Substitutions in a minibinder against a DUF6950 domain-containing protein

The starting design is a 79-residue minibinder that sets two helices against a DUF6950 domain-containing protein from Hyphomicrobiales. All structures and binding effects here are computed, so experiments might show something different.

Target sequence: MNTSITNSKRSDGWDRAVEDLASAHIEIAPEWGRSDCLMTVGDAIQAVVGIDPFAEFRGRYRTEAGAARHLRRNGCENVRDVFETFLGLEPVNRFSARRGDVGVMLINDEFTAGFICGSGFAVKQPHGLTFFPATDIVQAYKVGA

Starting design: MTLAELEIYLTQLQERPDSLDMQIFIKLKEVRRLKREGAKEHEGEIRRLEREIAAWDAIVDGVEAKMDKVKAQIAEAKQ

This is the structural model for those sequences.
């Protein structure tokens, strides 16, 4: 269990950094191992608490099948397992979640990762970020104290 | 090997994981389908597929280790 992300002091300027990340990625199409939904959420966690939860995985895969293999090899069957099992993040009620927290929603019956910012729940989609309402979040996770 | 030759070799090495990752992905979907339909009824076929997946995982692991060595050689050549 890795509680350091859940309980770390948030970085100075985390709020602006999260909004800058959302703005920077709004039209960046996903690239497996670089700007896919998990790598983008990893950037958000890094912006909030200064910890890159996926440093060992950046650039290690370049296809969906490769991403799925790395998930499986790390004991994860889906993206939700990444937050709950691999990272061990503390769950938080989606309506109590705040900007800088992360979460998952279902798209086409598959869990997809996102992070919370001023425009909503930011989720990587084929042409960039789409912002969803909190009611679409299946589970949120606490990032930082 | 020259930097250009190393970069070509790395590209060729990457083709194997790209292909095998897809094959593993397909076989895993089949395993999940069989488990939903009847894990005990399909136990033998599930076990066979899982052995194939493990064998291919080992091959990909070996290729990725070789790719890591080539990446290190490329980094050294660029210094």
């Amino acid at each position: 269990m890795n509680t350091s992300i859940t309980n770390s002091k948030r970085s100075d300027g985390w709020d602006r950094a999260v909004e800058d990340l959302a703005s920077a990625h709004i039209e960046i199409a996903p690239e497996w191992g670089r700007s896919d939904c998990l790598m983008t959420v990893g950037d958000a966690i890094q912006a909030v608490v200064g910890i890159d939860p996926f440093a060992e995985f950046r650039g290690r895969y370049r296809t969906e099948a490769g991403a799925a293999r790395h998930l499986r090899r790390n004991g994860c069957e889906n993206v939700r397992d990444v937050f709950e099992t691999f990272l061990g993040l503390e769950p938080v009620n989606r309506f109590s979640a705040r900007r800088g927290d992360v979460g998952v929603m279902l798209i086409n019956d598959e869990f997809t990762a996102g992070f919370i910012c001023g425009s909503g729940f930011a989720v990587k989609q084929p042409h960039g970020l789409t912002f969803f309402p909190a009611t679409d979040i299946v589970q949120a996770y606490k990032v930082g104290a | 090997m020259t930097l250009a030759e190393l970069e070509i070799y790395l590209t060729q090495l990457q083709e194997r994981p790209d292909s095998l990752d897809m094959q593993i992905f397909i076989k895993l979907k089949e395993v999940r389908r069989l488990k939903r339909e009847g894990a005990k009824e399909h136990e033998g076929e599930i076990r066979r597929l899982e052995r194939e997946i493990a064998a291919w995982d080992a091959i990909v692991d070996g290729v990725e280790a070789k790719m890591d060595k080539v990446k290190a050689q490329i980094a050294e050549a660029k210094q």

On binder helix 1, Q14 and D18 lie against target loop residue R62, with D18 forming a salt bridge. Binder D21, F25 and L28 follow a target helix, covering its A65, G66, A68 and R72. On binder helix 2, V60 rests on target R69, while the acidic D57, D61, E64 and D68 pair with a group of target arginines: R60, R69, R72 and R73. Each trial modifies the best design so far, called the template.

Trial 1. With F25Y, predicted binding holds steady. Either ring lies on target A65 and A68, and the added hydroxyl finds no new partner. The template keeps F25.

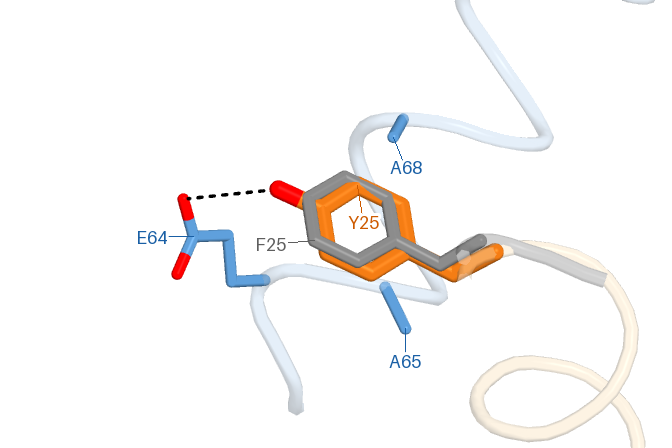
Binder F25Y beside target E64, A65 and A68, with the old side chain gray, the new one orange and target residues blue. Here and below, any dashes link polar atoms that lie close in one sampled model; the text counts only contacts that most of the models share.

Trial 2. Modelled binding after Q14W improves greatly. Glutamine meets only target R62, whereas tryptophan spreads across R60, Y61 and R62, so its broad ring probably covers this loop better. Binder E64 also gains a salt bridge to target R60 and a hydrogen bond to target H70, and binder K71 hydrogen-bonds to the backbone of target G59. W14 enters the template.

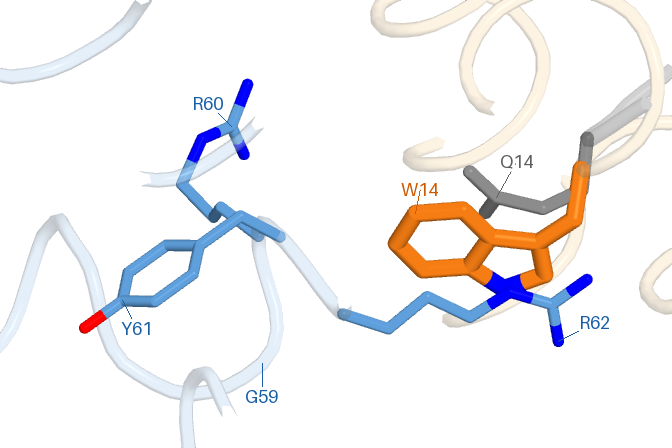
Binder Q14W beside target G59, R60, Y61 and R62.

Trial 3. Once D21F is made, the predicted interaction is severely undermined. Phenylalanine keeps aspartate's contacts with target A65 and G66 and adds R69, but binder D57 no longer rests on target R73, and binder E64 loses its hydrogen bond to target H70. A bulky, uncharged ring may fit poorly this close to the basic target helix. D21 stays.

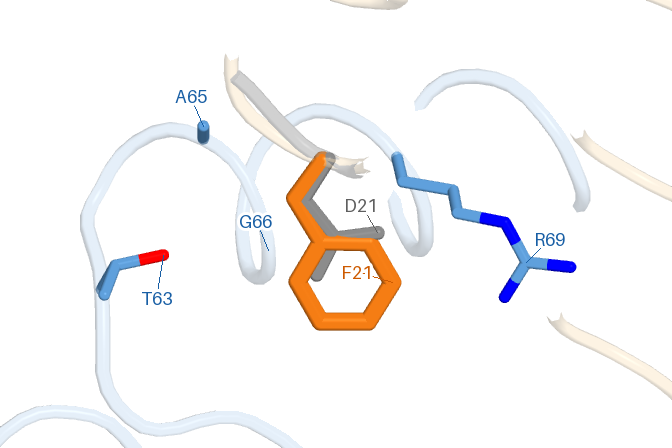
Binder D21F beside target T63, A65, G66 and R69.

Trial 4. The binder bearing T11E/L28V is predicted to outperform the template. Binder E11 forms a salt bridge to target R62 where threonine has no stable partner, and V28 keeps leucine's contact with target R72. Binder R32 now meets target E77, while binder E64 loses its bridge to target R60 and binder K71 comes near that like charge. Neither substitution can be credited alone, and both are carried forward.

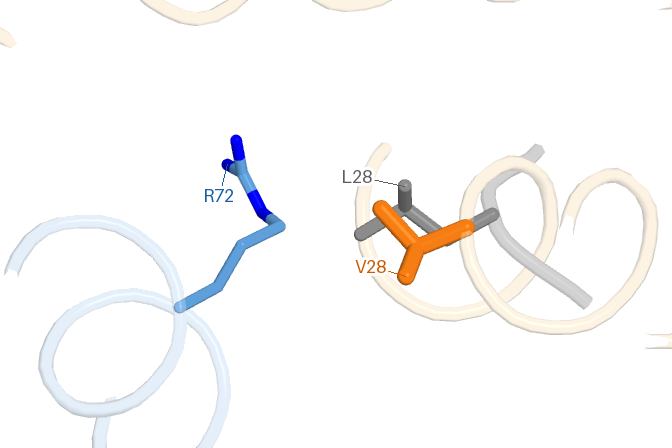
Binder L28V beside target R72.

Trial 5. With E11Y/I24L, computed binding weakens. Tyrosine gives up the salt bridge to target R62 and finds no lasting replacement, while binder residue 24 only grazes target R69 and R72 in either form. The lost charge pair may contribute, but the two effects are not separated. The template is unchanged.

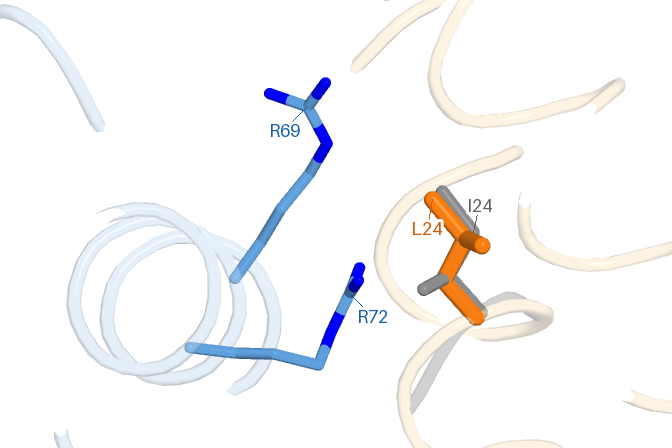
Binder I24L beside target R69 and R72.

Trial 6. Predicted binding after P17L improves. Proline has no regular target contact, and leucine only brushes target R60 and R69. Nearby, binder D18 settles onto target R62 and T63, and binder D21 onto target R69, although binder D57 loses its polar links to target R69 and R73. The benefit may be indirect, with removal of proline letting helix 1 seat differently. L17 joins the template.

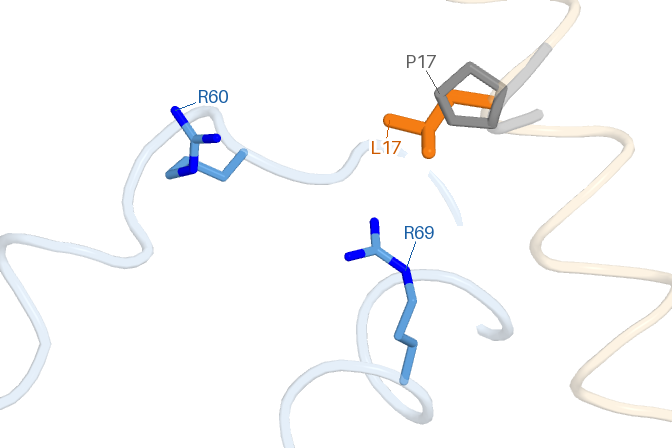
Binder P17L beside target R60 and R69.

Trial 7. Once E64V is made in the binder, the modelled interaction is preserved. In the current template this glutamate bridges target R60 and R69, whereas valine scarcely reaches R60. Binder D57 gains a salt bridge and a backbone hydrogen bond with target R73, which may compensate. The template retains E64.

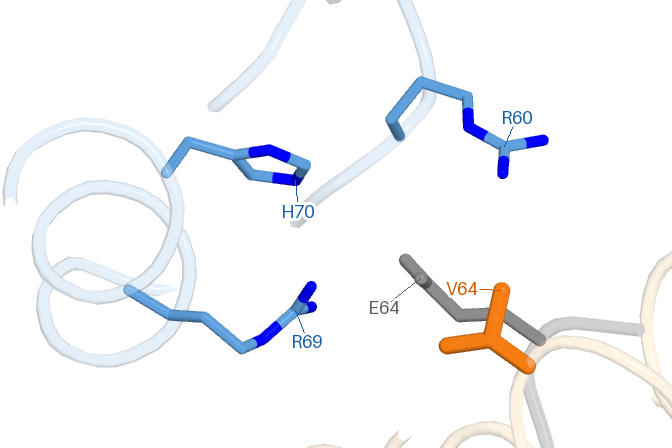
Binder E64V beside target R60, R69 and H70.

Trial 8. The binder bearing D57N is expected to perform like the template. Aspartate pairs with target R72 and leans on R73, but asparagine holds neither. Binder E64 picks up target R73 and binder L17 settles against target R69, suggesting that other residues absorb the loss. D57 is kept.

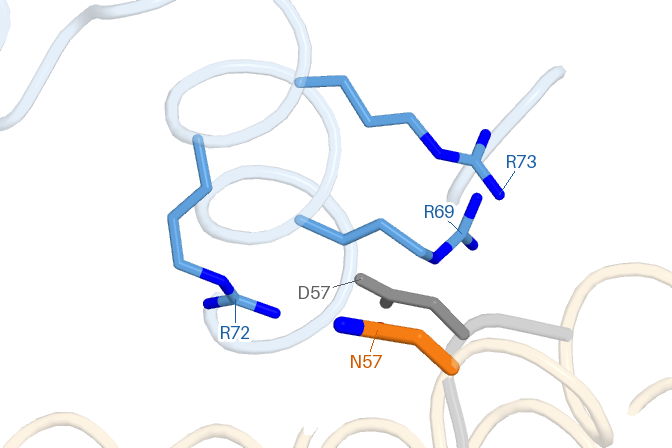
Binder D57N beside target R69, R72 and R73.

Trial 9. With D21F, now on the template containing L17, predicted binding weakens. The ring still covers target A65, G66 and R69 but cannot make aspartate's salt bridge to R69. Binder D57 and D61 take up that arginine and D57 also bridges target R73, while binder E64 loses target R60. The new pairings apparently do not replace a small acid at position 21, and the substitution is dropped.

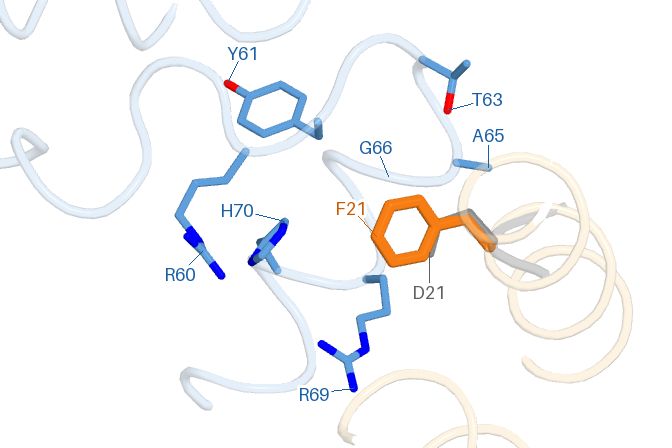
Binder D21F beside target R60, Y61, T63, A65, G66, R69 and H70.

Trial 10. Computed binding after R32N remains comparable. The shorter asparagine loses arginine's contact with target E77, and binder D57 gains a salt bridge to target R73. Either the lost contact is worth little or the gain offsets it. R32 stays.

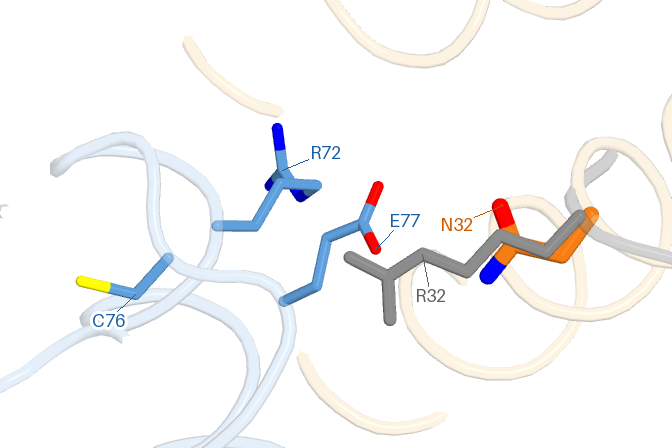
Binder R32N beside target R72, C76 and E77.

Trial 11. Once D21E/I24R is made, the predicted interaction is undermined. Glutamate retains aspartate's contacts, including the bridge to target R69. Where isoleucine only skims target R72, binder R24 lies on target R69 and brings a positive charge near R72. Binder E50 replaces D57 as that arginine's partner, and contacts with target T63 and E77 are lost. Repulsion is a plausible cause, though the longer acid may also matter. Neither substitution is kept.

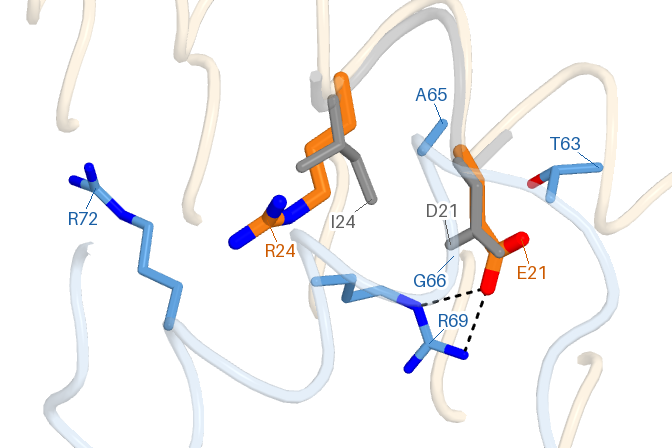
Binder D21E/I24R beside target T63, A65, G66, R69 and R72.

Trial 12. The binder bearing R32V is predicted to match the template. Valine gives up the contact with target E77 and nothing is gained elsewhere, which suggests that this contact contributes little. The template stands.

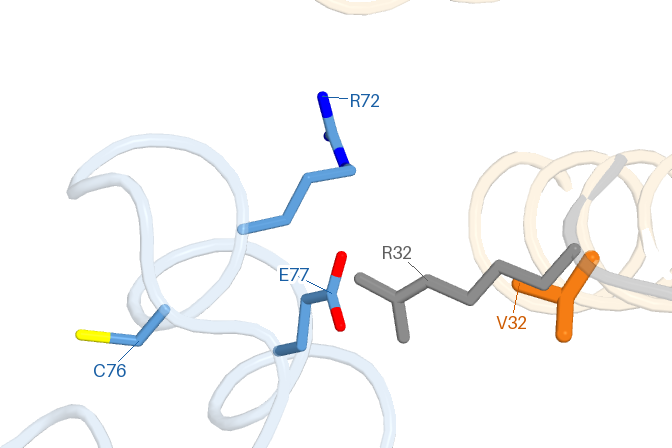
Binder R32V beside target R72, C76 and E77.

Trial 13. With R32K, modelled binding holds steady. Lysine keeps the positive charge but makes only a glancing contact with target E77. Since neutral residues fare similarly, charge seems unimportant here. R32 remains.

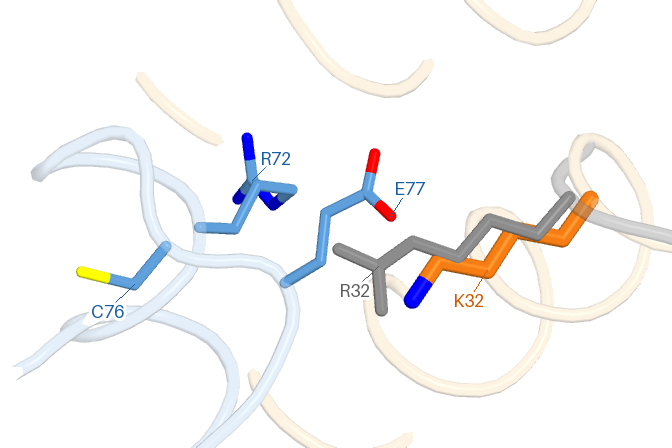
Binder R32K beside target R72, C76 and E77.

Trial 14. Predicted binding after F25I/D57L deteriorates. Isoleucine stays on target A65 and A68 but lacks the ring's reach to target E64. Leucine trades aspartate's contacts with target R72 and R73 for packing against R69. Binder E64 gains a bridge to target R73, and binder R32 leaves target E77. Reduced coverage, lost charge or both could be responsible, and the pair is set aside.

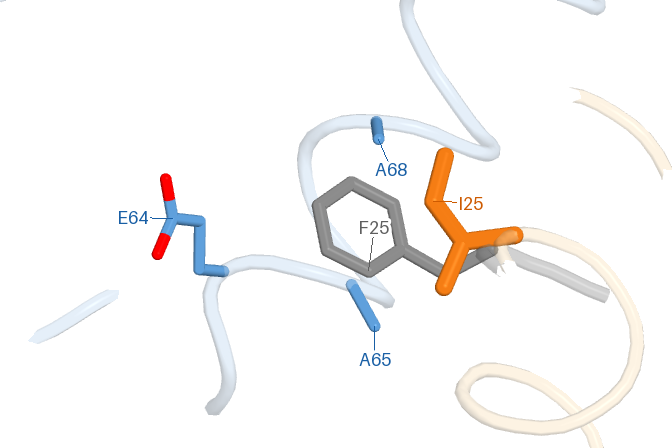
Binder F25I beside target E64, A65 and A68.

Trial 15. Once E11S is made, the computed interaction is preserved. Serine loses the salt bridge to target R62 and forms nothing in its place. The bridge therefore looks dispensable in this template, a reason for caution in using it to explain trials 4 and 5. E11 is retained.

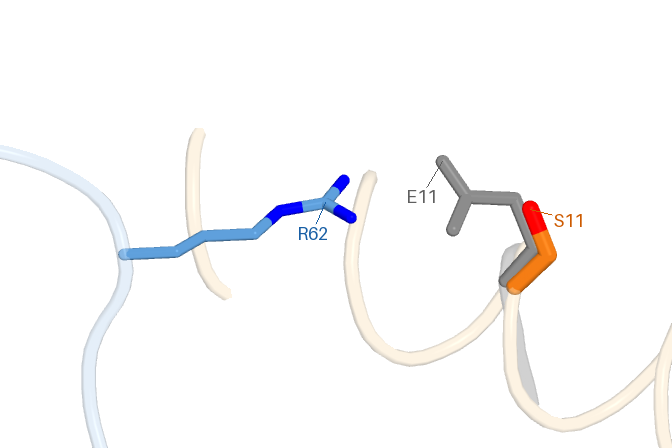
Binder E11S beside target R62.

Trial 16. The binder bearing L17W is predicted to underperform the template. Tryptophan rests on target H70, replacing leucine's faint contacts with target R60 and R69. Binder D21 loses both its packing and its salt bridge with target R69, although binder D57 regains polar links to target R69 and R73. The large ring may disturb the seating of D21. L17 stays.

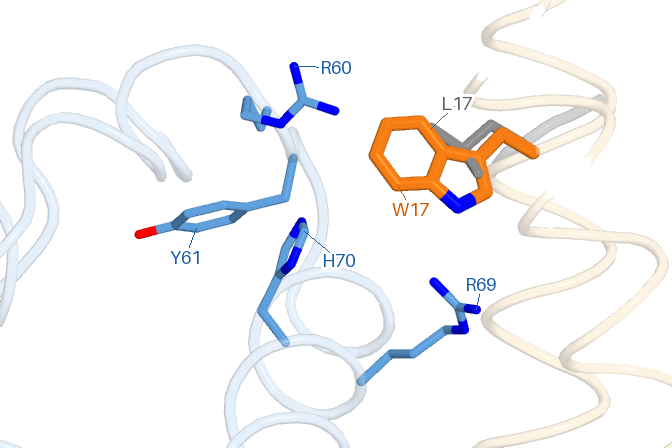
Binder L17W beside target R60, Y61, R69 and H70.

The best design is the template from trial 6, carrying T11E/Q14W/P17L/L28V. It is predicted to bind far better than the start, and its interface is modelled with confidence.

Final design: MTLAELEIYLEQLWERLDSLDMQIFIKVKEVRRLKREGAKEHEGEIRRLEREIAAWDAIVDGVEAKMDKVKAQIAEAKQ

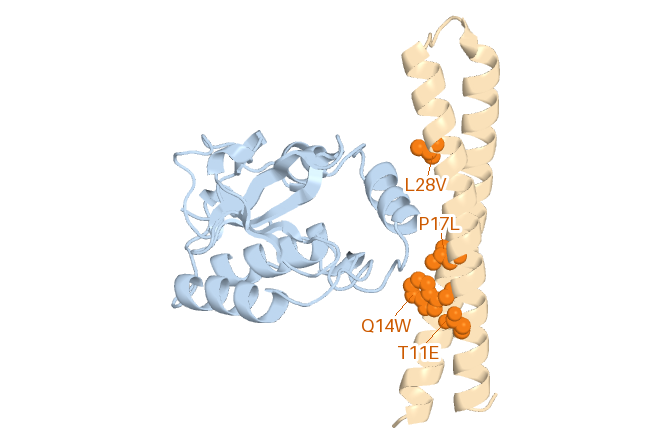
The whole final complex, with the target pale blue, the binder pale orange and side chains that differ from the start as orange spheres.

The predictions favor an acidic binder that fits closely against this arginine-rich surface. The clearest preferences are on binder helix 1: tryptophan at 14 to cover the target loop from R60 to R62, aspartate at 21 against target A65, G66 and R69, and leucine rather than proline or tryptophan at 17. Phenylalanine or tyrosine at binder position 25 suits target A65 and A68. Binder E11 and V28 are favored as a pair, though serine also serves at 11, and position 32 accepts every replacement tried.

Binder helix 2 supplies acids that appear to share the target arginines, so either D57 or E64 can lose its charge with little predicted cost. Binder D18, V60, D61 and D68 also contact the target but are untested. The predictions argue against large rings at binder positions 17 and 21. Less firmly, because the evidence comes from paired substitutions, they disfavor a positive charge at 24, tyrosine at 11 with leucine at 24, and replacing both F25 and D57 with aliphatic side chains.